A nanobody against a GntR family transcriptional regulator

The starting design is a 115-residue nanobody (VHH) that sits against a GntR family transcriptional regulator, touching it with all three CDRs and a little framework. Every structure and binding outcome described here is a computational prediction, not a measurement.

Target: MKPILDETKPIFLQIKEQLEDSIISGSIKTGERVPSTNEFASYYKINPATAAKGINELVDESILYKRRGVGMFVTEDAKQILIEKRRQSFYKNYLLPLKNEAEKLQISQEELKEMVERLEQDDEN

Starting design: QLQLVESGGGLVQAGGSMRLSCAASRNVGTYVVGWHRQAPGKQRELVAKIFLTTPEYADSVKGRFTISRDNTKNTVYLQMNSLKVEDTAVYYCAALDLSTGKEYWGQGTQVTVSS

The two are predicted to dock like this:
């Protein structure tokens, strides 16, 4: 079975995002080893240089660090750095589109606040 | 070398749930780990596999089965919900070391779904 990558997006970005998601979710923890460039290349059947680009960007961003002869590892601050990066983009990526749609549907600010409160209660259904 | 031990199999009624575990003797966090099954008289088939946190599933189990891993316990899980009689099989854990191409297999655990 061939692993699925979105052909409409840069491959290196998908590898980078897969690692970021794994770190944010806690599936890969501080100090743990991540797959090597060659392991990614073997699994996805891609050029190793493409996998290296995704991984190296995370090294440049202090998400990963290299231990020579051993591999690439998650830094102590990785999860916090990634969470803060996503928090800074959260308003533009989620709240602005939500606000714009609510205006089209004539949902008041007070109604919108009530809807947010209902989201917590819907988990109980 | 690497040893894989399955547990959690048994008898369950159709519509029920069951969780299989695969304990690895060492860290497999960079391996592709998954579950295969073999029903009597049939060929062994892939059920689910996971690489890092990204799972893939056979069409026959999508939406009913969930694979997950806990790297602190070197354990991979298969949560099986809404079980059907056709899910009856011996379930095997497998791990692929991408750096060498070597595959490791467990001994298997029987899952029997009764109507």
């Amino acid at each position: 079975m061939k692993p699925i990558l979105d052909e409409t997006k840069p491959i290196f970005l998908q590898i980078k995002e897969q690692l970021e998601d794994s770190i944010i979710s806690g599936s890969i923890k501080t100090g743990e080893r991540v797959p090597s460039t060659n392991e990614f290349a073997s699994y996805y059947k891609i050029n190793p240089a493409t996998a290296a680009k995704g991984i190296n960007e995370l090294v440049d961003e202090s998400i990963l660090y290299k231990r020579r002869g051993v591999g690439m590892f998650v830094t102590e601050d990785a999860k916090q750095i990634l969470i803060e990066k996503r928090r800074q983009s959260f308003y533009k990526n989620y709240l602005l589109p939500l606000k714009n749609e609510a205006e089209k549907l004539q949902i008041s600010q007070e109604e919108l606040k009530e809807m947010v409160e209902r989201l917590e209660q819907d988990d109980e259904n | 070398q690497l040893q894989l031990v399955e547990s959690g199999g048994g008898l369950v009624q159709a519509g029920g749930s069951m969780r299989l575990s695969c304990a690895a003797s060492r860290n497999v966090g960079t391996y592709v780990v998954g579950w295969h099954r073999q029903a009597p008289g049939k060929q062994r088939e892939l059920v689910a596999k996971i690489f890092l946190t990204t799972p893939e599933y056979a069409d026959s189990v999508k939406g009913r089965f969930t694979i997950s891993r806990d790297n602190t316990k070197n354990t991979v899980y298969l949560q099986m919900n809404s079980l059907k009689v056709e899910d009856t099989a011996v379930y095997y854990c497998a791990a692929l070391d991408l750096s060498t191409g070597k595959e490791y297999w467990g001994q298997g655990t029987q899952v029997t779904v009764s109507s």

Numbering runs sequentially along each chain, with no antibody scheme applied. In CDR2, binder F51 lies against target P35, F40 and Y43, and L52 against target Q18, I28, P35 and F40. Binder T53 touches target S22, T54 hydrogen-bonds to target Q18, E56 rests on target P3, and K49 bonds to the backbone of target M1.

From CDR1, T30 meets target V34 and P35, and V32 meets target Y43. From CDR3, L98 leans on target E39 and Y43, while D97 puts a like charge near that glutamate. Framework L46 touches target M1, and framework N71 bonds to the backbone of target S27. Each step modifies the best design so far, called the reference.

Step 1. All told, the L98R variant is predicted to bind the target far more weakly. The leucine lies against target E39 and Y43; with arginine, the binder has no reliable placement. Arginine could in principle pair with the glutamate, but a compact nonpolar side chain apparently serves better. The starting design remains the reference.

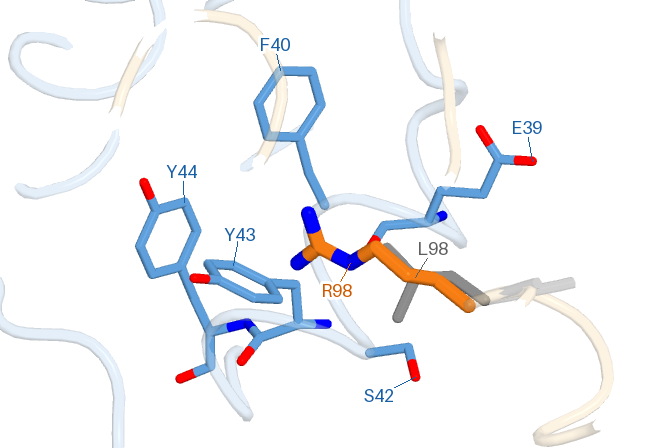
L98R laid onto the earlier pose near target E39 and Y43, with the old side chain gray, the new one orange and target residues blue. Throughout, dashed lines are the polar contacts of just the one model drawn; the text counts only contacts that most of the models share.

Step 2. Given E56D, predicted binding rises, and this variant becomes the reference. The shorter acid rests on target I4 instead of P3. Elsewhere, binder T54 gains a hydrogen bond to target Y44, N71 gains one to the target S25 backbone, and T30 reaches target I28. Binder L52 leaves target P35, T53 leaves target S22, and D97 no longer crowds target E39. Removing one methylene seems to let the whole interface settle differently.

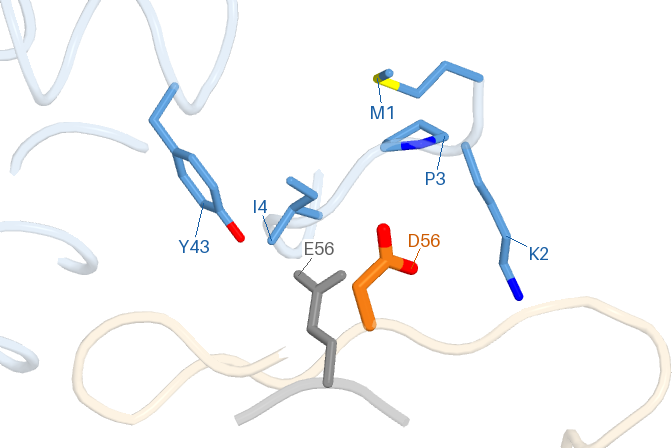
E56D beside target M1, P3 and I4.

Step 3. What T30Q and T54L do to predicted binding is weaken it sharply, so both are dropped. In the reference, T30 touches target I28 and P35, while T54 touches target I4 and bonds to target Q18 and Y44. The variant docks in no convincing way. Leucine's side chain cannot make those hydrogen bonds, a plausible cost, though the glutamine may also contribute.

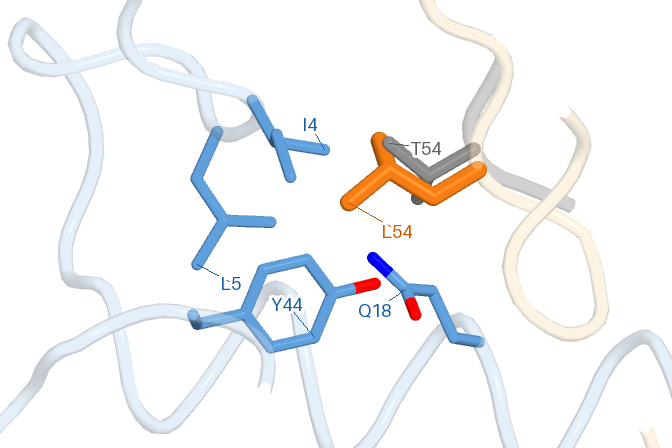
T54L laid onto the earlier pose, with target I4, Q18 and Y44.

Step 4. With G29A and D56E in place, modelled binding falls, and the reference stands. Glycine only grazes target S27, and alanine grazes target S27 and I28. The restored glutamate exchanges target I4 for M1. Binder T30 shifts from target I28 to V34, and N71 loses its bond to target S25. This partly undoes step 2, which casts suspicion on the longer acid without clearing the alanine.

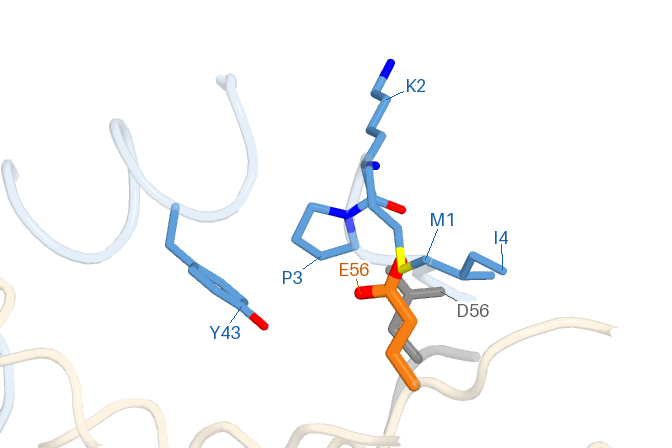
D56E beside target M1, P3 and I4.

Step 5. Under V32Y and P55M, interaction with the target is expected to be strongly disfavoured, and neither is kept. Binder V32 sits against target Y43, whereas P55 just brushes target I4. The variant's position is too uncertain to read contacts from. A tyrosine may be too large for the valine's space, but the two changes cannot be separated.

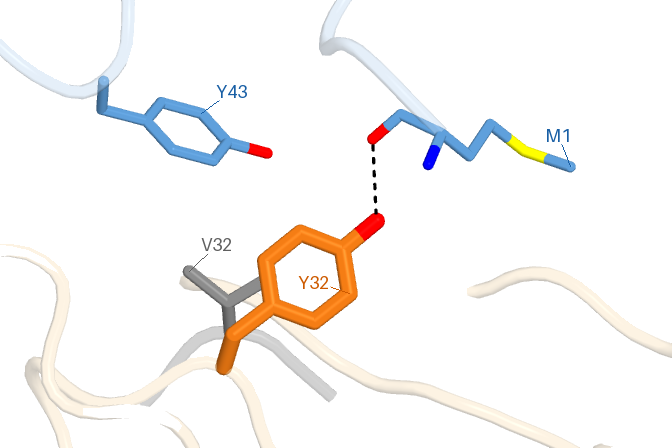
V32Y with target M1 and Y43.

Step 6. The computed effect of L52H and S99R is much poorer engagement than the reference, which stays. Binder L52 nestles against target Q18 and F40, while S99 only skims target R33 and E39. No dependable complex emerges. A polar ring may suit the phenylalanine's surroundings poorly, and the new arginine could be repelled by target R33.

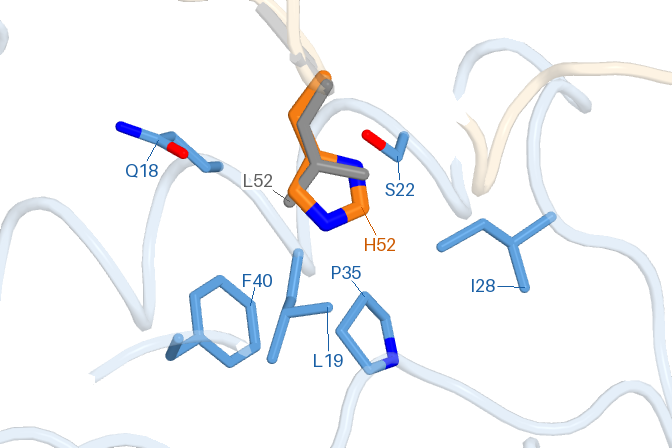
L52H laid onto the earlier pose, among target Q18, L19, I28 and F40.

Step 7. Taken together, V28T and P55L are predicted to strengthen binding, and both enter the reference. Position 28 makes no lasting target contact before or after, and position 55 gives up its faint touch on target I4. Nearby, binder D56 gains a bond to the target I4 backbone and T54 settles against target Y44, while K49 and N71 lose packing on target Y43 and S25, respectively. Replacing proline may relax CDR2, but direct contacts do not explain the gain, and neither change is isolated.

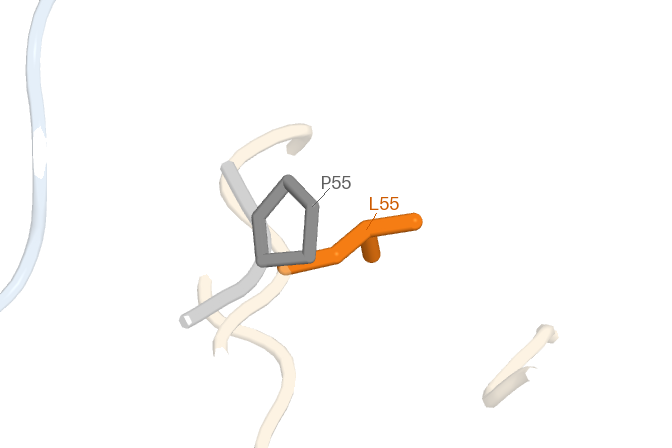
P55L, with no target residue close enough to draw.

Step 8. Given V32I and L52F, modelled binding drops steeply, and the pair is discarded. Binder V32 meets target Y43, and L52 fits among target Q18, I28 and F40; the variant finds no well-defined seat. Both replacements are still hydrophobic but larger, which suggests that size and shape matter on this surface.

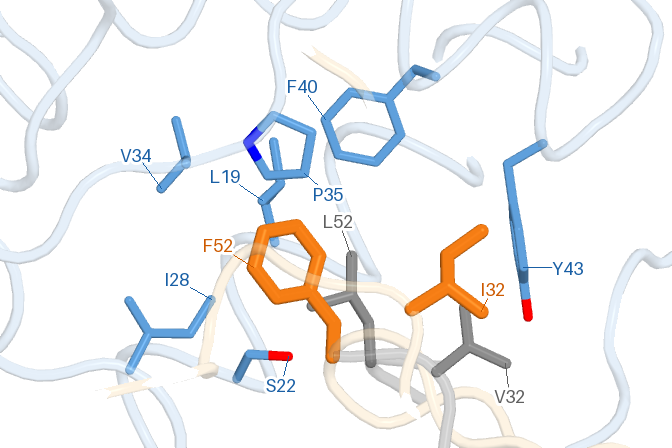
L52F and V32I with target I28, P35, F40 and Y43.

Step 9. What K102R does to predicted binding is leave it about as it is. Neither lysine nor arginine holds a steady contact with the target from this CDR3 position, and the positive charge is preserved, so a neutral result is unsurprising. The reference keeps its lysine.

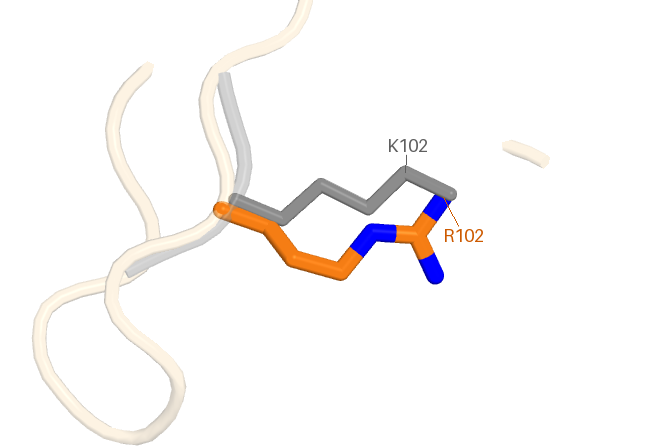
K102R, with no target residue near enough to show.

Step 10. With F51L and S99H in place, computed binding falls a long way, and neither is retained. The phenylalanine spans target P35, F40, Y43 and Y44, of which leucine keeps only Y43. Histidine turns the serine's glancing contacts into hydrogen bonds with target R33 and E39, but binder D56 loses its bond to target I4 and K49 its packing on target M1. The new polar contacts apparently cannot repay these losses.

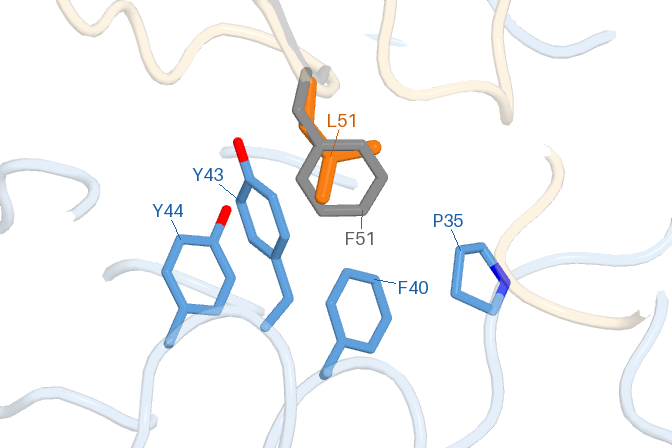
F51L with target P35, F40, Y43 and Y44.

Step 11. Under V32T and L52S, the interaction is predicted to be heavily disfavoured, so the reference holds. Valine's contact with target Y43 and leucine's with target Q18, I28 and F40 give way to an unresolved arrangement. Both changes put hydroxyls against largely nonpolar surface, and serine also removes bulk, probably leaving a gap.

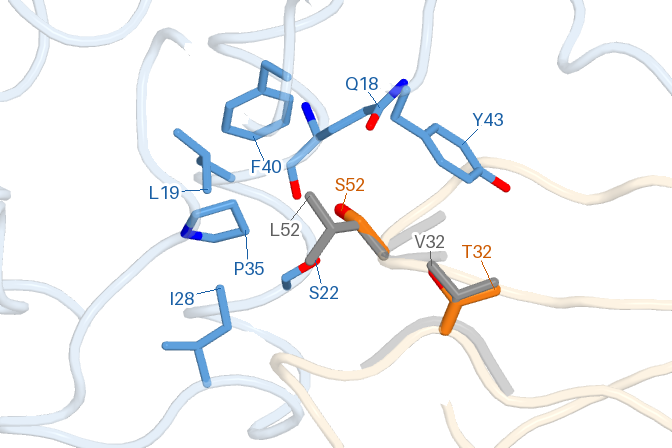
L52S and V32T laid onto the earlier pose, with target Q18, I28, F40 and Y43.

Step 12. The modelled effect of N27T and T30F is greatly reduced engagement, and both are set aside. In the reference, binder N27 bonds to target E32 and the target S27 backbone, while T30 rests on target I28 and P35. Neither replacement keeps a stable contact. Binder D56 also loses its bond to target I4, so releasing this part of CDR1 seems to disturb CDR2 too.

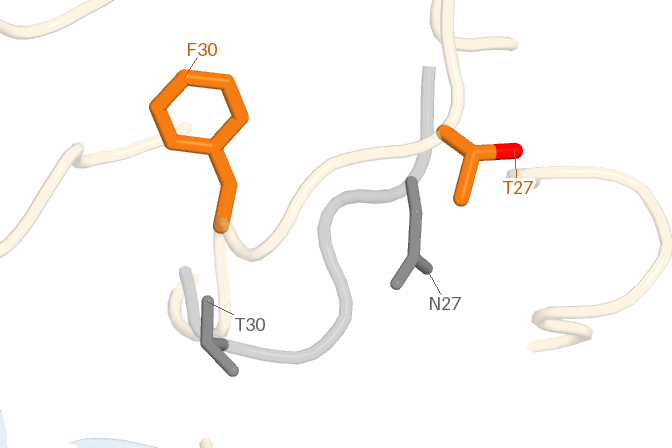
T30F and N27T, with the old binder laid onto the new pose and no target residue close enough to draw.

Step 13. Overall, the L98N variant is expected to bind much more weakly, and leucine stays. Asparagine still lies against target E39, so the local contact does not explain the result. Farther off, binder N27 and D56 lose their bonds to the target backbone, and L52 trades target Q18 for P35. The leucine may help set the angle of the whole binder.

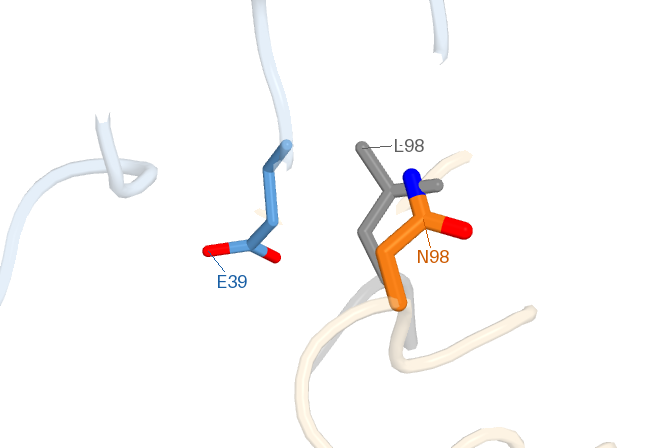
L98N beside target E39.

Step 14. Given N27F and S99L, predicted binding drops severely, leaving the reference unchanged. Phenylalanine cannot reproduce the asparagine's hydrogen bonds to target S27 and E32, and leucine puts a greasy group where serine skirts the charged target pair R33 and E39. Either mismatch could matter, but the variant cannot be placed with any certainty.

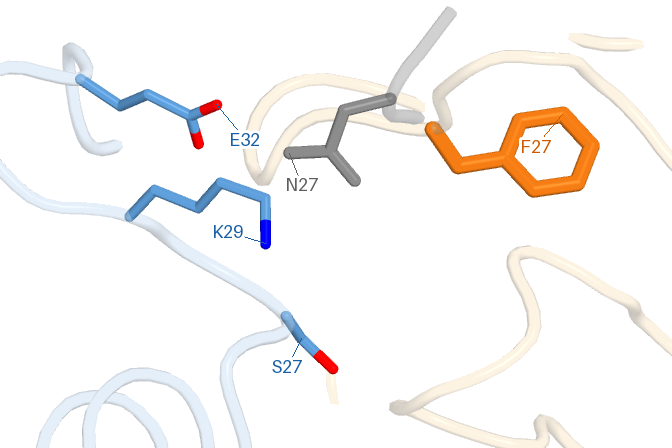
N27F with target S27, K29 and E32.

Step 15. What T54Q and K102R do to predicted binding is strengthen it, and both are carried forward. Glutamine keeps the threonine's bond to target Q18 and its packing on target Y44, exchanging the Y44 hydrogen bond for one to the target I4 backbone. Binder K49 now bonds to the target M1 backbone and touches target Y43, and L52 reaches target L19. Since R102 has no steady contact and was neutral alone in step 9, the gain probably comes from glutamine's longer reach.

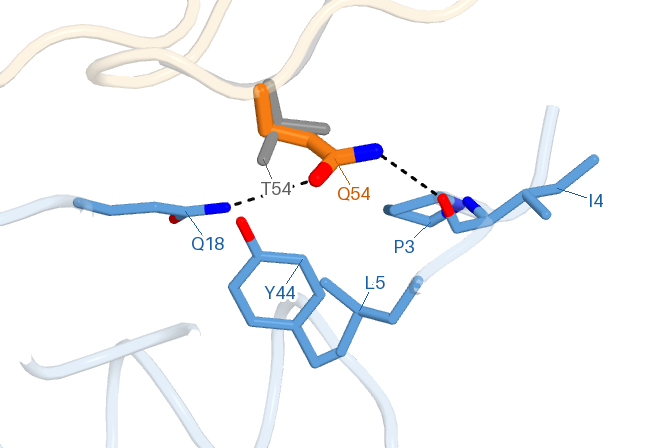
T54Q with target I4, Q18 and Y44.

Step 16. With G29I and Q54L in place, modelled binding falls sharply, and neither survives. Binder G29 hardly meets target S27, but Q54 bridges target I4 and Q18 by hydrogen bonds while lying on target Y44. The variant yields no trustworthy pose. As in step 3, leucine removes the polar group at position 54, though again a second change clouds the cause.

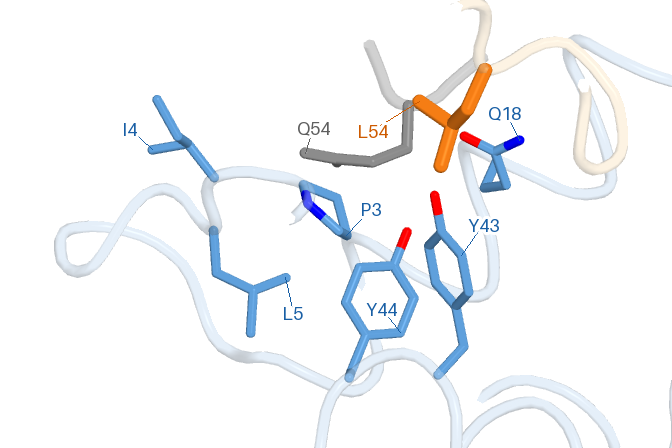
Q54L with target I4, Q18, Y43 and Y44.

Step 17. Under G29R and L98I, the computed interaction is strongly disfavoured, and the reference stands. The glycine lies at the edge of target S27 and the leucine against target E39; where their replacements sit is unclear. Position 29 may need glycine's smallness or flexibility, or position 98 may dislike isoleucine's branching near the backbone.

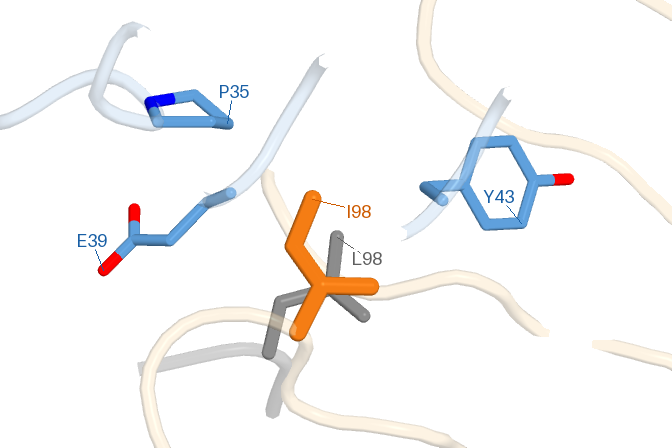
L98I with target P35, E39 and Y43.

Step 18. The predicted effect of V32I alone is reduced engagement, so valine is retained. Both side chains rest against target Y43, and no contact changes elsewhere, so the contacts offer no explanation. The extra carbon may crowd the ring, which would fit the poor showing of larger residues here in steps 5 and 8.

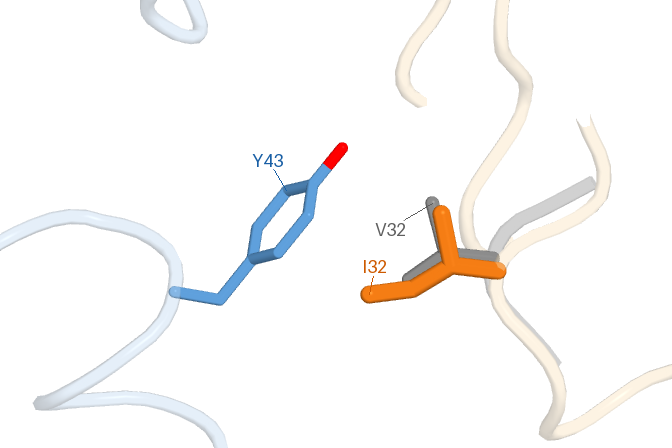
V32I beside target Y43.

Step 19. On balance, the variant with Q54S and L55P is predicted to bind more weakly, and it is not adopted. Serine bonds to target Y44 but lacks glutamine's links to target I4 and Q18. Position 55 has no steady target contact either way. Binder K49 loses its bond to target M1, and L52 leaves target I28. Serine is plausibly too short to bridge the site, although the returning proline may share the blame.

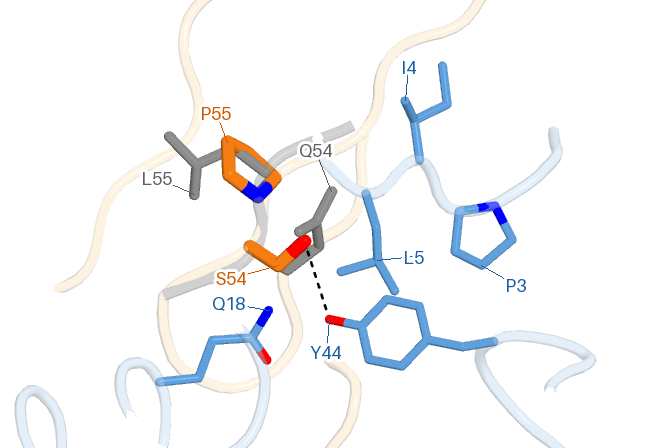
Q54S and L55P with target I4, Q18 and Y44.

The best design is the reference from step 15, carrying V28T, T54Q, P55L, E56D and K102R. It is predicted to bind far better than the start, and its interface is modelled with confidence.

Final design: QLQLVESGGGLVQAGGSMRLSCAASRNTGTYVVGWHRQAPGKQRELVAKIFLTQLDYADSVKGRFTISRDNTKNTVYLQMNSLKVEDTAVYYCAALDLSTGREYWGQGTQVTVSS

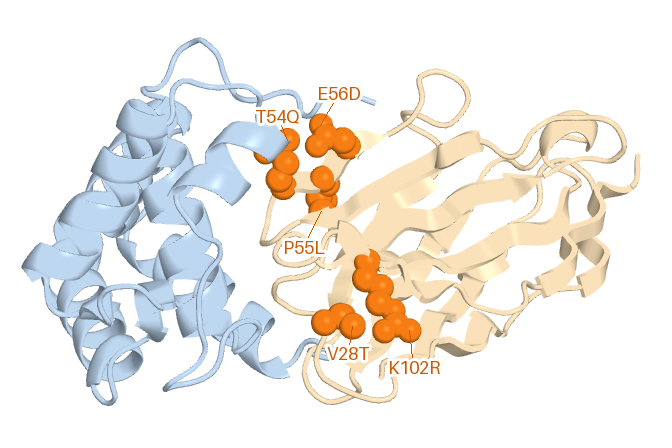
The whole final complex, with the target pale blue, the binder pale orange and side chains that differ from the start as orange spheres.

Against this target, the predictions favour a closely fitted hydrophobic centre. That means an aromatic F51 across target P35, F40, Y43 and Y44, a leucine at 52 among target Q18, L19, I28 and F40, and a small valine at 32 against target Y43. Leucine is also preferred at binder position 98, where arginine and asparagine each cost heavily despite the neighbouring target E39.

Around that centre, they favour polar side chains of suitable length to reach the target's backbone. Binder Q54 links target I4 to Q18, the short acid D56 also bonds to target I4, and K49 holds target M1. On the other flank, binder N27 and N71 bond to the target's S25 to S27 stretch, with a compact T30 resting on target I28 and P35. Binder T28 and L55 help as a pair, apparently indirectly, while lysine and arginine serve about equally at 102.

The predictions argue against enlarging, shrinking or adding polarity to the central side chains, putting hydrophobic residues at binder positions 27 and 54, and adding bulk at 29, 30 or 99. Most of these warnings come from paired changes and are tentative for any one position. The best-isolated preferences are for V32, Q54, D56 and L98.